Side-chain substitutions in a nanobody against an orphan protein

The target was an orphan protein from Pseudoalteromonadaceae: MSDIQFLNVDLEIESKQDIAQLVSDLGKSAMVLHYDKDETRQLARIEANIDVTSPDSAINHLCELIESCSRNALKQWLTCTKRTFDIGFQSGRNPKCFNQALHADTLLRISAIGAGIEITLYPVE

The starting nanobody, numbered sequentially rather than by an antibody scheme, was: QLQLVESGGGLVQAGGSMRLSCAASRNDGILTIGWHRQAPGKQRELVAKILRELPDYADSVKGRFTISRDNTKNTVYLQMNSLKVEDTAVYYCAAFVGTELRLYWGQGTQVTVSS

Backbone model:
């Protein structure tokens, strides 16, 4: 019987413009899972490379990286059409009630850098 | 404590211009500072902000509004050009102090655009 659990938070970014400097800056302190570019857009997924135990701690770490990146990287961040923290969960039957919280400061911090939240639930087979 | 005081609102004809000012009681620790607005019956929405010296704008105001900052006066300005009736709202100055993880709001100033 599978348990419900938090997996990780992925920062998803997408732009019609170049984001190579942004990805490079984030890659110094985070794990770049994926970076694709074609003629119409660039997109990337970035994950904290520290051991995170909650969505709140993962998001705060990633926010700090964005807030402190180079001016050129921050300019690229502001061009992005998608700037989203994707919170991943494994579905399961236990516990019957499973709660995860983002603190109010965290929500303010997300908003301050112009990012949003998504929730992804992975099914039980 | 951070205090934010808005000024410059009032009545203006459609197509006209207006400049809002937001005086901040201090400047240190502010990660973002900018403007939100709330029209009657609508949710408060971001208009423009400065994130670490870089301006960012809502799509509805791009090309018409300009945000700027005078660090010597601890003041942020919103220059509003080509005003439309739908720009009518209470405009609020807001600042997020990253070192405190705290959001501060001004009291708001009314902007009314008449046809």
């Amino acid at each position: 019987m599978s348990d419900i659990q938090f997996l990780n938070v992925d920062l998803e970014i997408e732009s019609k413009q170049d984001i190579a400097q942004l990805v490079s800056d984030l890659g110094k302190s985070a794990m770049v899972l994926h970076y694709d570019k074609d003629e119409t857009r660039q997109l990337a997924r970035i994950e904290a490379n520290i051991d995170v135990t909650s969505p709140d701690s993962a998001i705060n770490h990633l926010c700090e990286l964005i807030e402190s990146c180079s001016r050129n990287a921050l300019k690229q961040w502001l061009t992005c059409t998608k700037r989203t923290f994707d919170i991943g969960f494994q579905s399961g039957r236990n516990p019957k009630c499973f709660n995860q919280a983002l603190h109010a400061d965290t929500l303010l911090r997300i908003s301050a850098i112009g990012a949003g939240i998504e929730i992804t639930l992975y099914p039980v087979e | 404590q951070l205090q934010l005081v808005e000024s410059g609102g009032g009545l203006v004809q459609a197509g006209g211009s207006m400049r809002l000012s937001c005086a901040a009681s201090r400047n240190d620790g502010i990660l973002t500072i900018g403007w939100h607005r709330q029209a009657p019956g609508k949710q408060r929405e971001l208009v423009a902000k400065i994130l670490r010296e870089l301006p960012d704008y809502a799509d509805s105001v791009k090309g018409r509004f300009t945000i700027s900052r005078d660090n010597t006066k601890n003041t942020v300005y919103l220059q509003m050009n080509s005003l439309k009736v739908e720009d009518t709202a209470v405009y609020y100055c807001a600042a997020f102090v990253g070192t405190e993880l705290r959001l501060y709001w001004g009291q708001g100033t009314q902007v009314t655009v008449s046809s």

All structures and effects on binding described here were computed, not measured.

The starting nanobody served as the first template. In its CDR3, the substitution L103I replaced a leucine that rested against target L108. The variant was expected to be a weaker binder and was set aside. I103 still touched L108, so the contacts alone did not explain the loss.

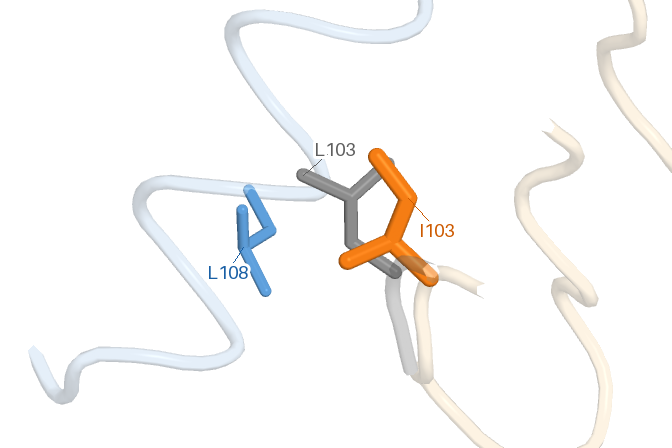
L103I beside target L108, with the old side chain gray, the new one orange and the target blue. Each close-up shows one of several predicted models, with close polar atoms joined by dashes; the text follows the consensus of the predictions, so the two can differ.

R52L, L54V and F96Y came together. In CDR2, R52 had hydrogen-bonded to the backbone of target E67 and C69 and leaned on L74, while L54 lay against target L74, K75 and L78. In CDR3, F96 covered target L108, R109 and A112. The combination was expected to hurt badly, and the nanobody could not be placed reliably. A leucine side chain cannot donate arginine's hydrogen bonds, which offered one possible cause.

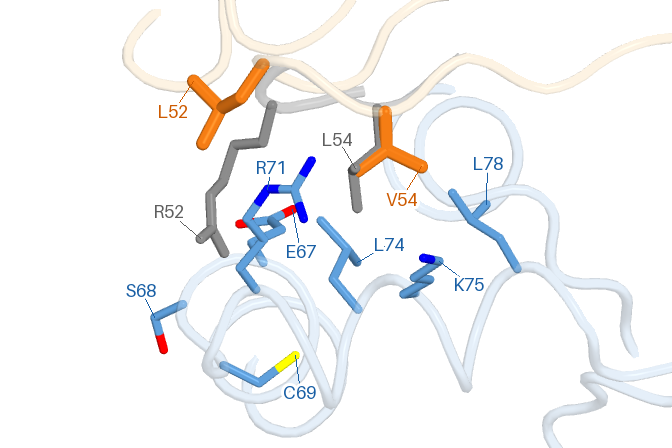
R52L and L54V, laid onto the template's pose, near target E67, C69, L74 and L78.

R52Y and L54E changed the same arginine, bonded to the target backbone, and the leucine beside target K75. This variant was expected to be a far weaker binder. No dependable binding arrangement emerged, suggesting that any attraction between the glutamate and K75 could not offset what was lost.

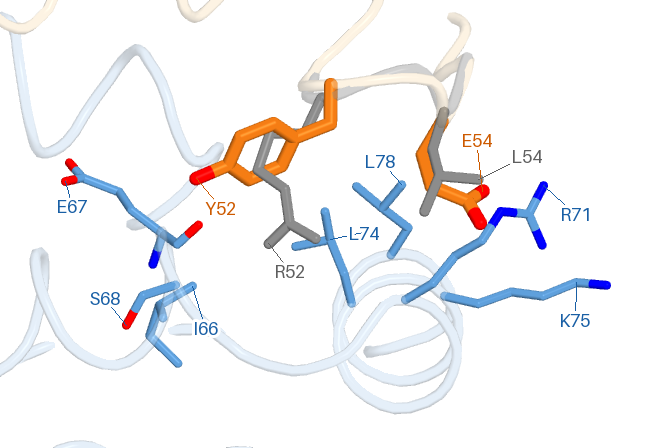
R52Y and L54E, overlaid on the template's pose, with target E67, L74 and K75.

Next, R52T and L54Y replaced these two residues, both of which touched target L74. The pair was expected to hurt severely, and the binding mode became uncertain. Threonine can donate a hydrogen bond but was probably too short to stand in for arginine, and the bulky tyrosine may have contributed.

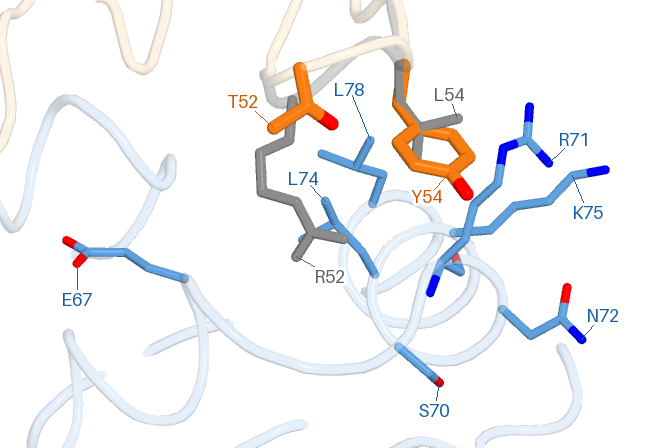
R52T and L54Y on the template's pose, near target E67, L74, K75 and L78.

L31V, K49S and L54G shortened three side chains. L31 in CDR1 had touched target E67, K49 in CDR2 had hydrogen-bonded to the backbone of target A112, and L54 had met the target helix bearing L74 and L78. A much weaker binder was expected. Its position was unresolved, plausibly because it had shed contact surface while glycine loosened the loop.

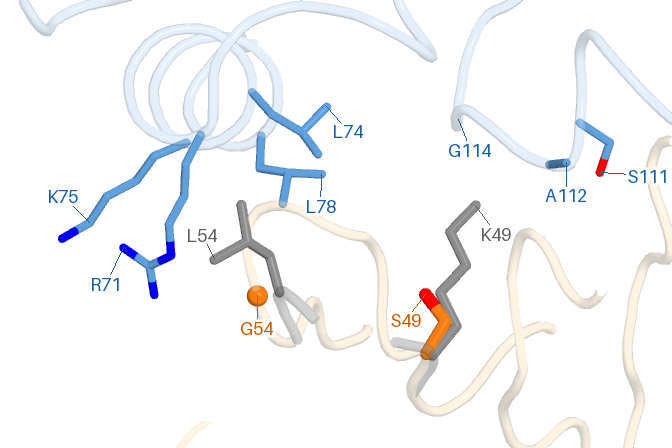
L54G and K49S, laid onto the template's pose, with target L74, L78 and A112.

R52W altered only the arginine that reached the backbone of target E67 and C69. It was expected to hurt greatly, and no convincing complex was modelled. This isolated the importance of position 52. Arginine's flexible chain ends in several hydrogen-bond donors suited to backbone carbonyls, an arrangement that a rigid indole probably could not mimic.

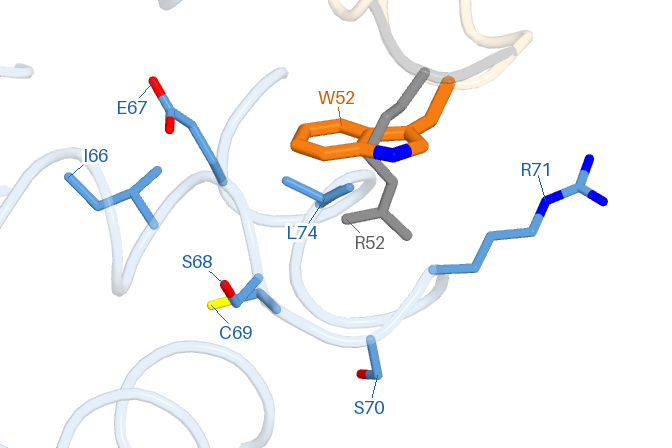
R52W among target E67, S68, C69 and L74.

R52Y and L54Y put tyrosines in place of the backbone-binding arginine and the leucine on target L74, K75 and L78. The result was expected to be a far weaker binder, with no settled position on the target. Aromatic surface apparently did not make up for the original interactions.

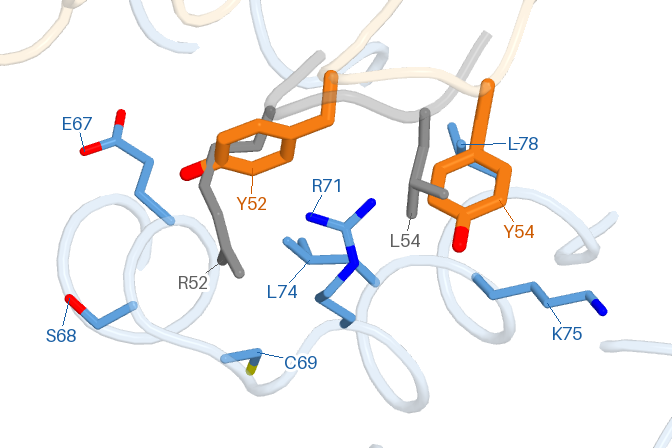
R52Y and L54Y with target E67, C69, L74 and L78.

In CDR3, L101W enlarged a residue lying against target D105 and R109. The substitution was expected to hurt considerably. The new contacts could not be assigned, but the indole may have been too large for the space beside these charged helix residues.

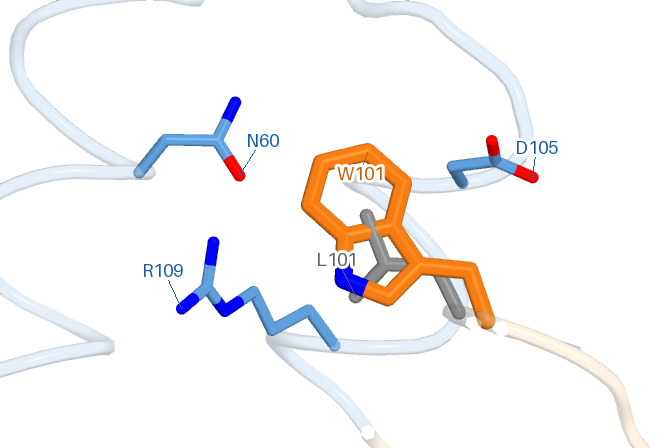
L101W near target N60, D105 and R109.

E53D shortened a CDR2 glutamate that had no steady contact, and L101A trimmed the leucine on target D105 and R109. Together they were expected to help, and this variant became the template. D53 now lay against target R71 and formed a salt bridge with it, while A101 touched only D105. The shorter acid may have held its charge in a better place, and alanine may have eased crowding, but their contributions could not be separated.

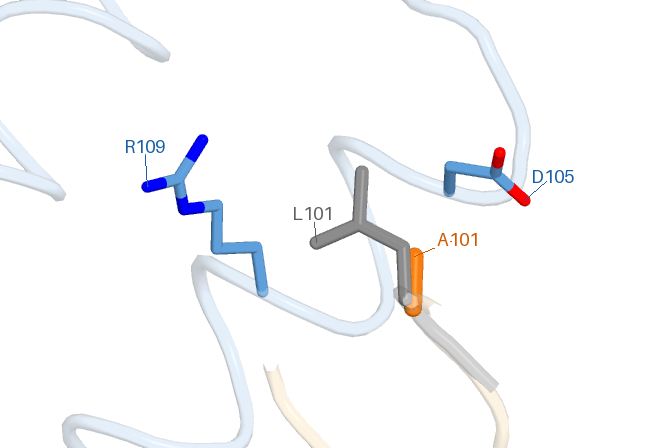
L101A beside target D105 and R109.

D53F replaced the aspartate paired with target R71. Compared with the new template, it was expected to be a much weaker binder. The complex became uncertain, suggesting that a neutral ring could not replace the negative charge beside R71.

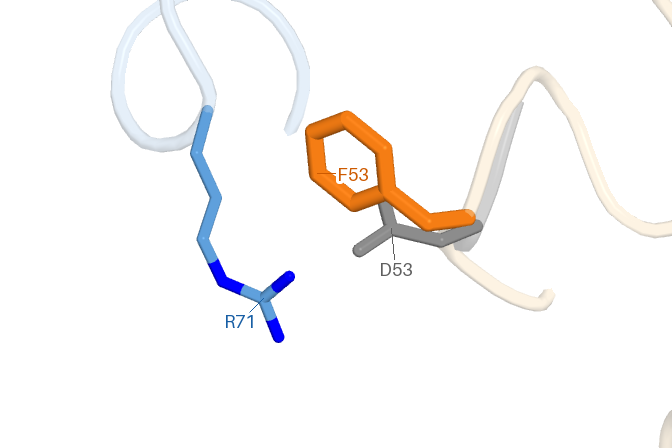
D53F next to target R71.

Two CDR1 substitutions, L31R and T32S, changed the residues touching target E67 and A112, respectively. They were expected to hurt markedly, and no reliable placement was found. Although arginine might seem a natural partner for E67, both changes reduced nonpolar character, which may have mattered more.

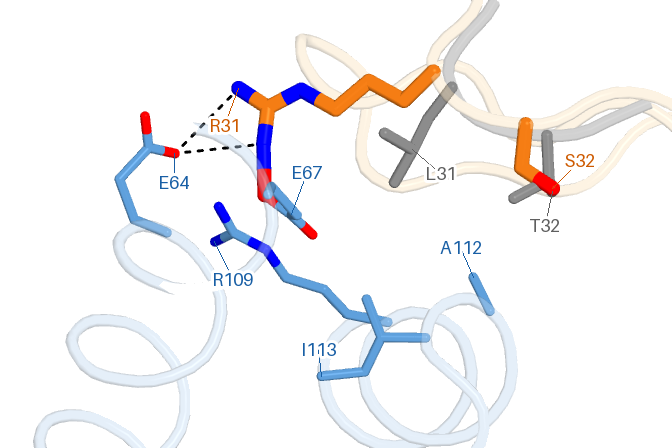
L31R and T32S with target E64, E67, R109 and A112.

T32V swapped a hydroxyl for a methyl on the residue facing target A112. This variant was expected to be a stronger binder and became the template, retaining D53 and A101. V32 still touched A112. Valine has nearly the shape of threonine, so the gain probably reflected a better nonpolar match to the alanine.

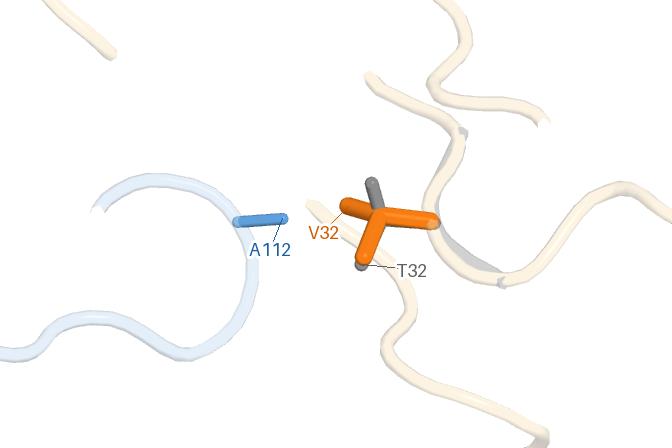
T32V beside target A112.

L54W enlarged a leucine that by now touched target R71 as well as L74, K75 and L78. It was expected to hurt severely. The nanobody lacked a well-defined position, probably because tryptophan did not fit between CDR2 and this helix face.

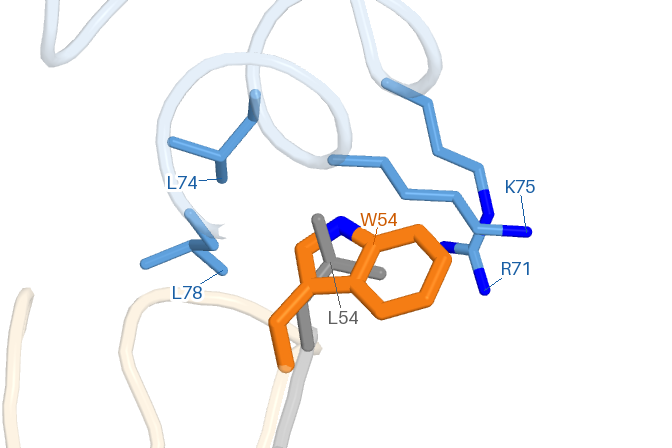
L54W with target R71, L74, K75 and L78.

L51F, R52V and D53E changed consecutive CDR2 residues that contacted the target at L74, at the E67 and C69 backbone, and at R71, respectively. A far weaker binder was expected, and its contacts could not be determined. Losing R52 may have been enough, so little could be concluded about the other two substitutions.

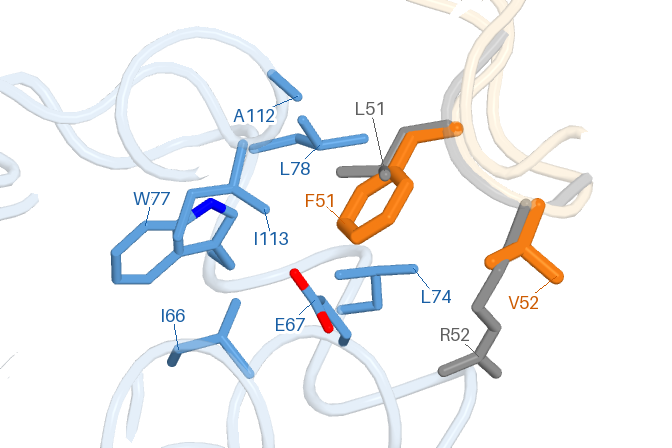
R52V and L51F, overlaid on the template's pose, near target E67, L74, W77 and L78.

L31N, R52N and L54M replaced the leucine on target E67, the arginine bonded to the nearby backbone, and the leucine spanning target R71 to L78. The set was expected to hurt greatly, leaving no trustworthy complex. Asparagine has hydrogen-bond donors but likely lacked the reach needed at 52, although its effect was not isolated.

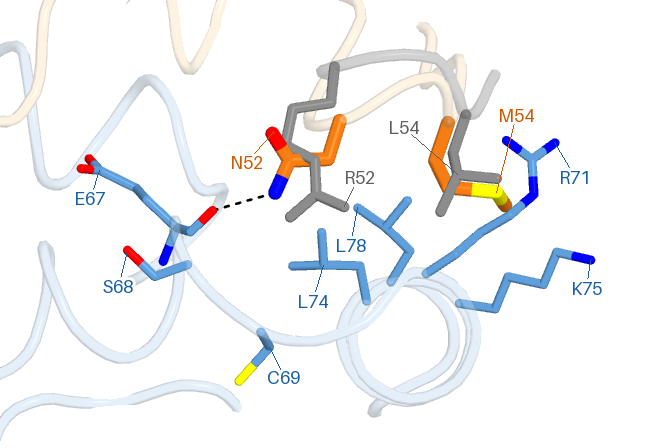
R52N and L54M with target E67, C69, L74 and L78.

F96S removed the ring that covered target L108, R109 and A112. This variant was expected to be a much weaker binder. S96 only grazed A112, so the likely cause was the loss of a broad nonpolar contact with that helix.

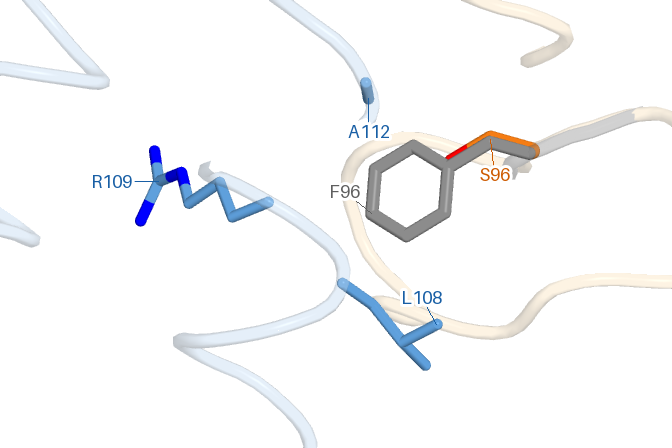
F96S facing target L108, R109 and A112.

R52N, P55Y and F96R altered the backbone-binding arginine, a proline that just brushed target L78, and the ring over target L108, R109 and A112. They were expected to hurt badly, and the binding geometry was left unclear. Besides removing R52, the variant put a positive charge near target R109, where repulsion was plausible.

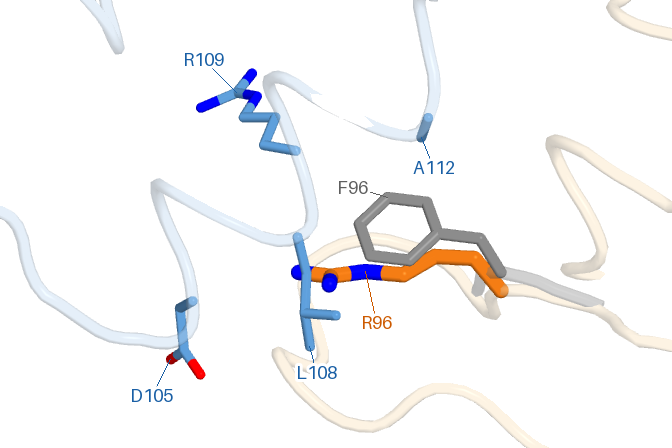
F96R, laid onto the template's pose, with target D105, L108, R109 and A112.

L54V, F96Y and A101S changed the leucine against target R71, L74, K75 and L78, the ring on target L108, R109 and A112, and the alanine beside target D105. The combination was expected to help and became the template. V54 and S101 kept those partners, and Y96 retained L108 and A112 but not R109. Elsewhere, binder L51 gained contact with target L78, and binder D53 added a backbone hydrogen bond with target R71. The smaller valine may have let CDR2 settle closer, though no single substitution could be credited. L54V and F96Y had fared poorly alongside R52L, which pointed to R52L as the earlier problem, although the templates differed.

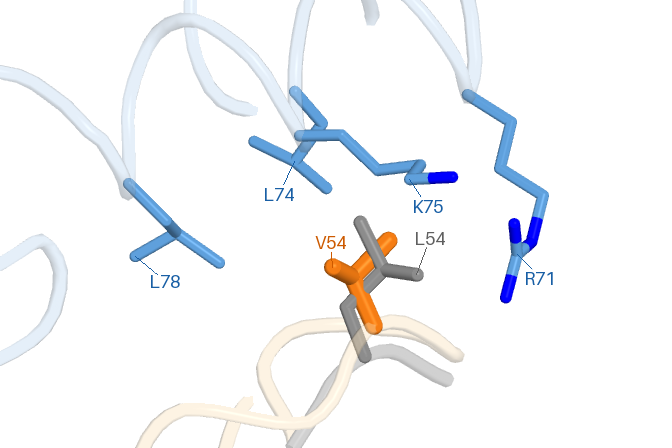
L54V with target R71, L74, K75 and L78.

This variant was the best overall. Carrying T32V, E53D, L54V, F96Y and L101S, it had a confidently modelled interface and was expected to be a far stronger binder than the starting nanobody. Its sequence was: QLQLVESGGGLVQAGGSMRLSCAASRNDGILVIGWHRQAPGKQRELVAKILRDVPDYADSVKGRFTISRDNTKNTVYLQMNSLKVEDTAVYYCAAYVGTESRLYWGQGTQVTVSS

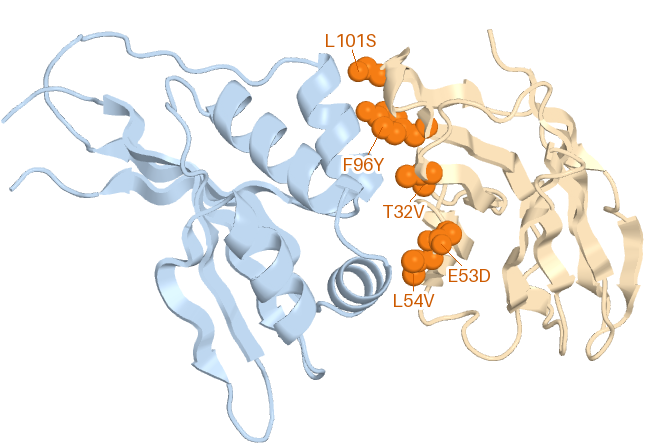
The final complex, with the target pale blue, the binder pale orange and side chains that differ from the start as orange spheres.

The predictions favored a binder that engaged two helical stretches of this target. From target E67 to L78, CDR2 carried the interface, with arginine at 52 reaching the backbone of E67 and C69 and aspartate at 53 pairing with R71. Modest aliphatic side chains at binder positions 51 and 54 covered target L74 and L78, flanked by binder L31 and D56.

From target D105 to A112, the favored binder offered a small nonpolar residue at 32, an aromatic ring at 96, a small side chain at 101, and leucine rather than isoleucine at 103. The predictions argued against replacing R52, since every variant that did so was expected to be a far weaker binder. They also disfavored phenylalanine at 53, serine at 96, and the bulk of tryptophan at 54 or 101.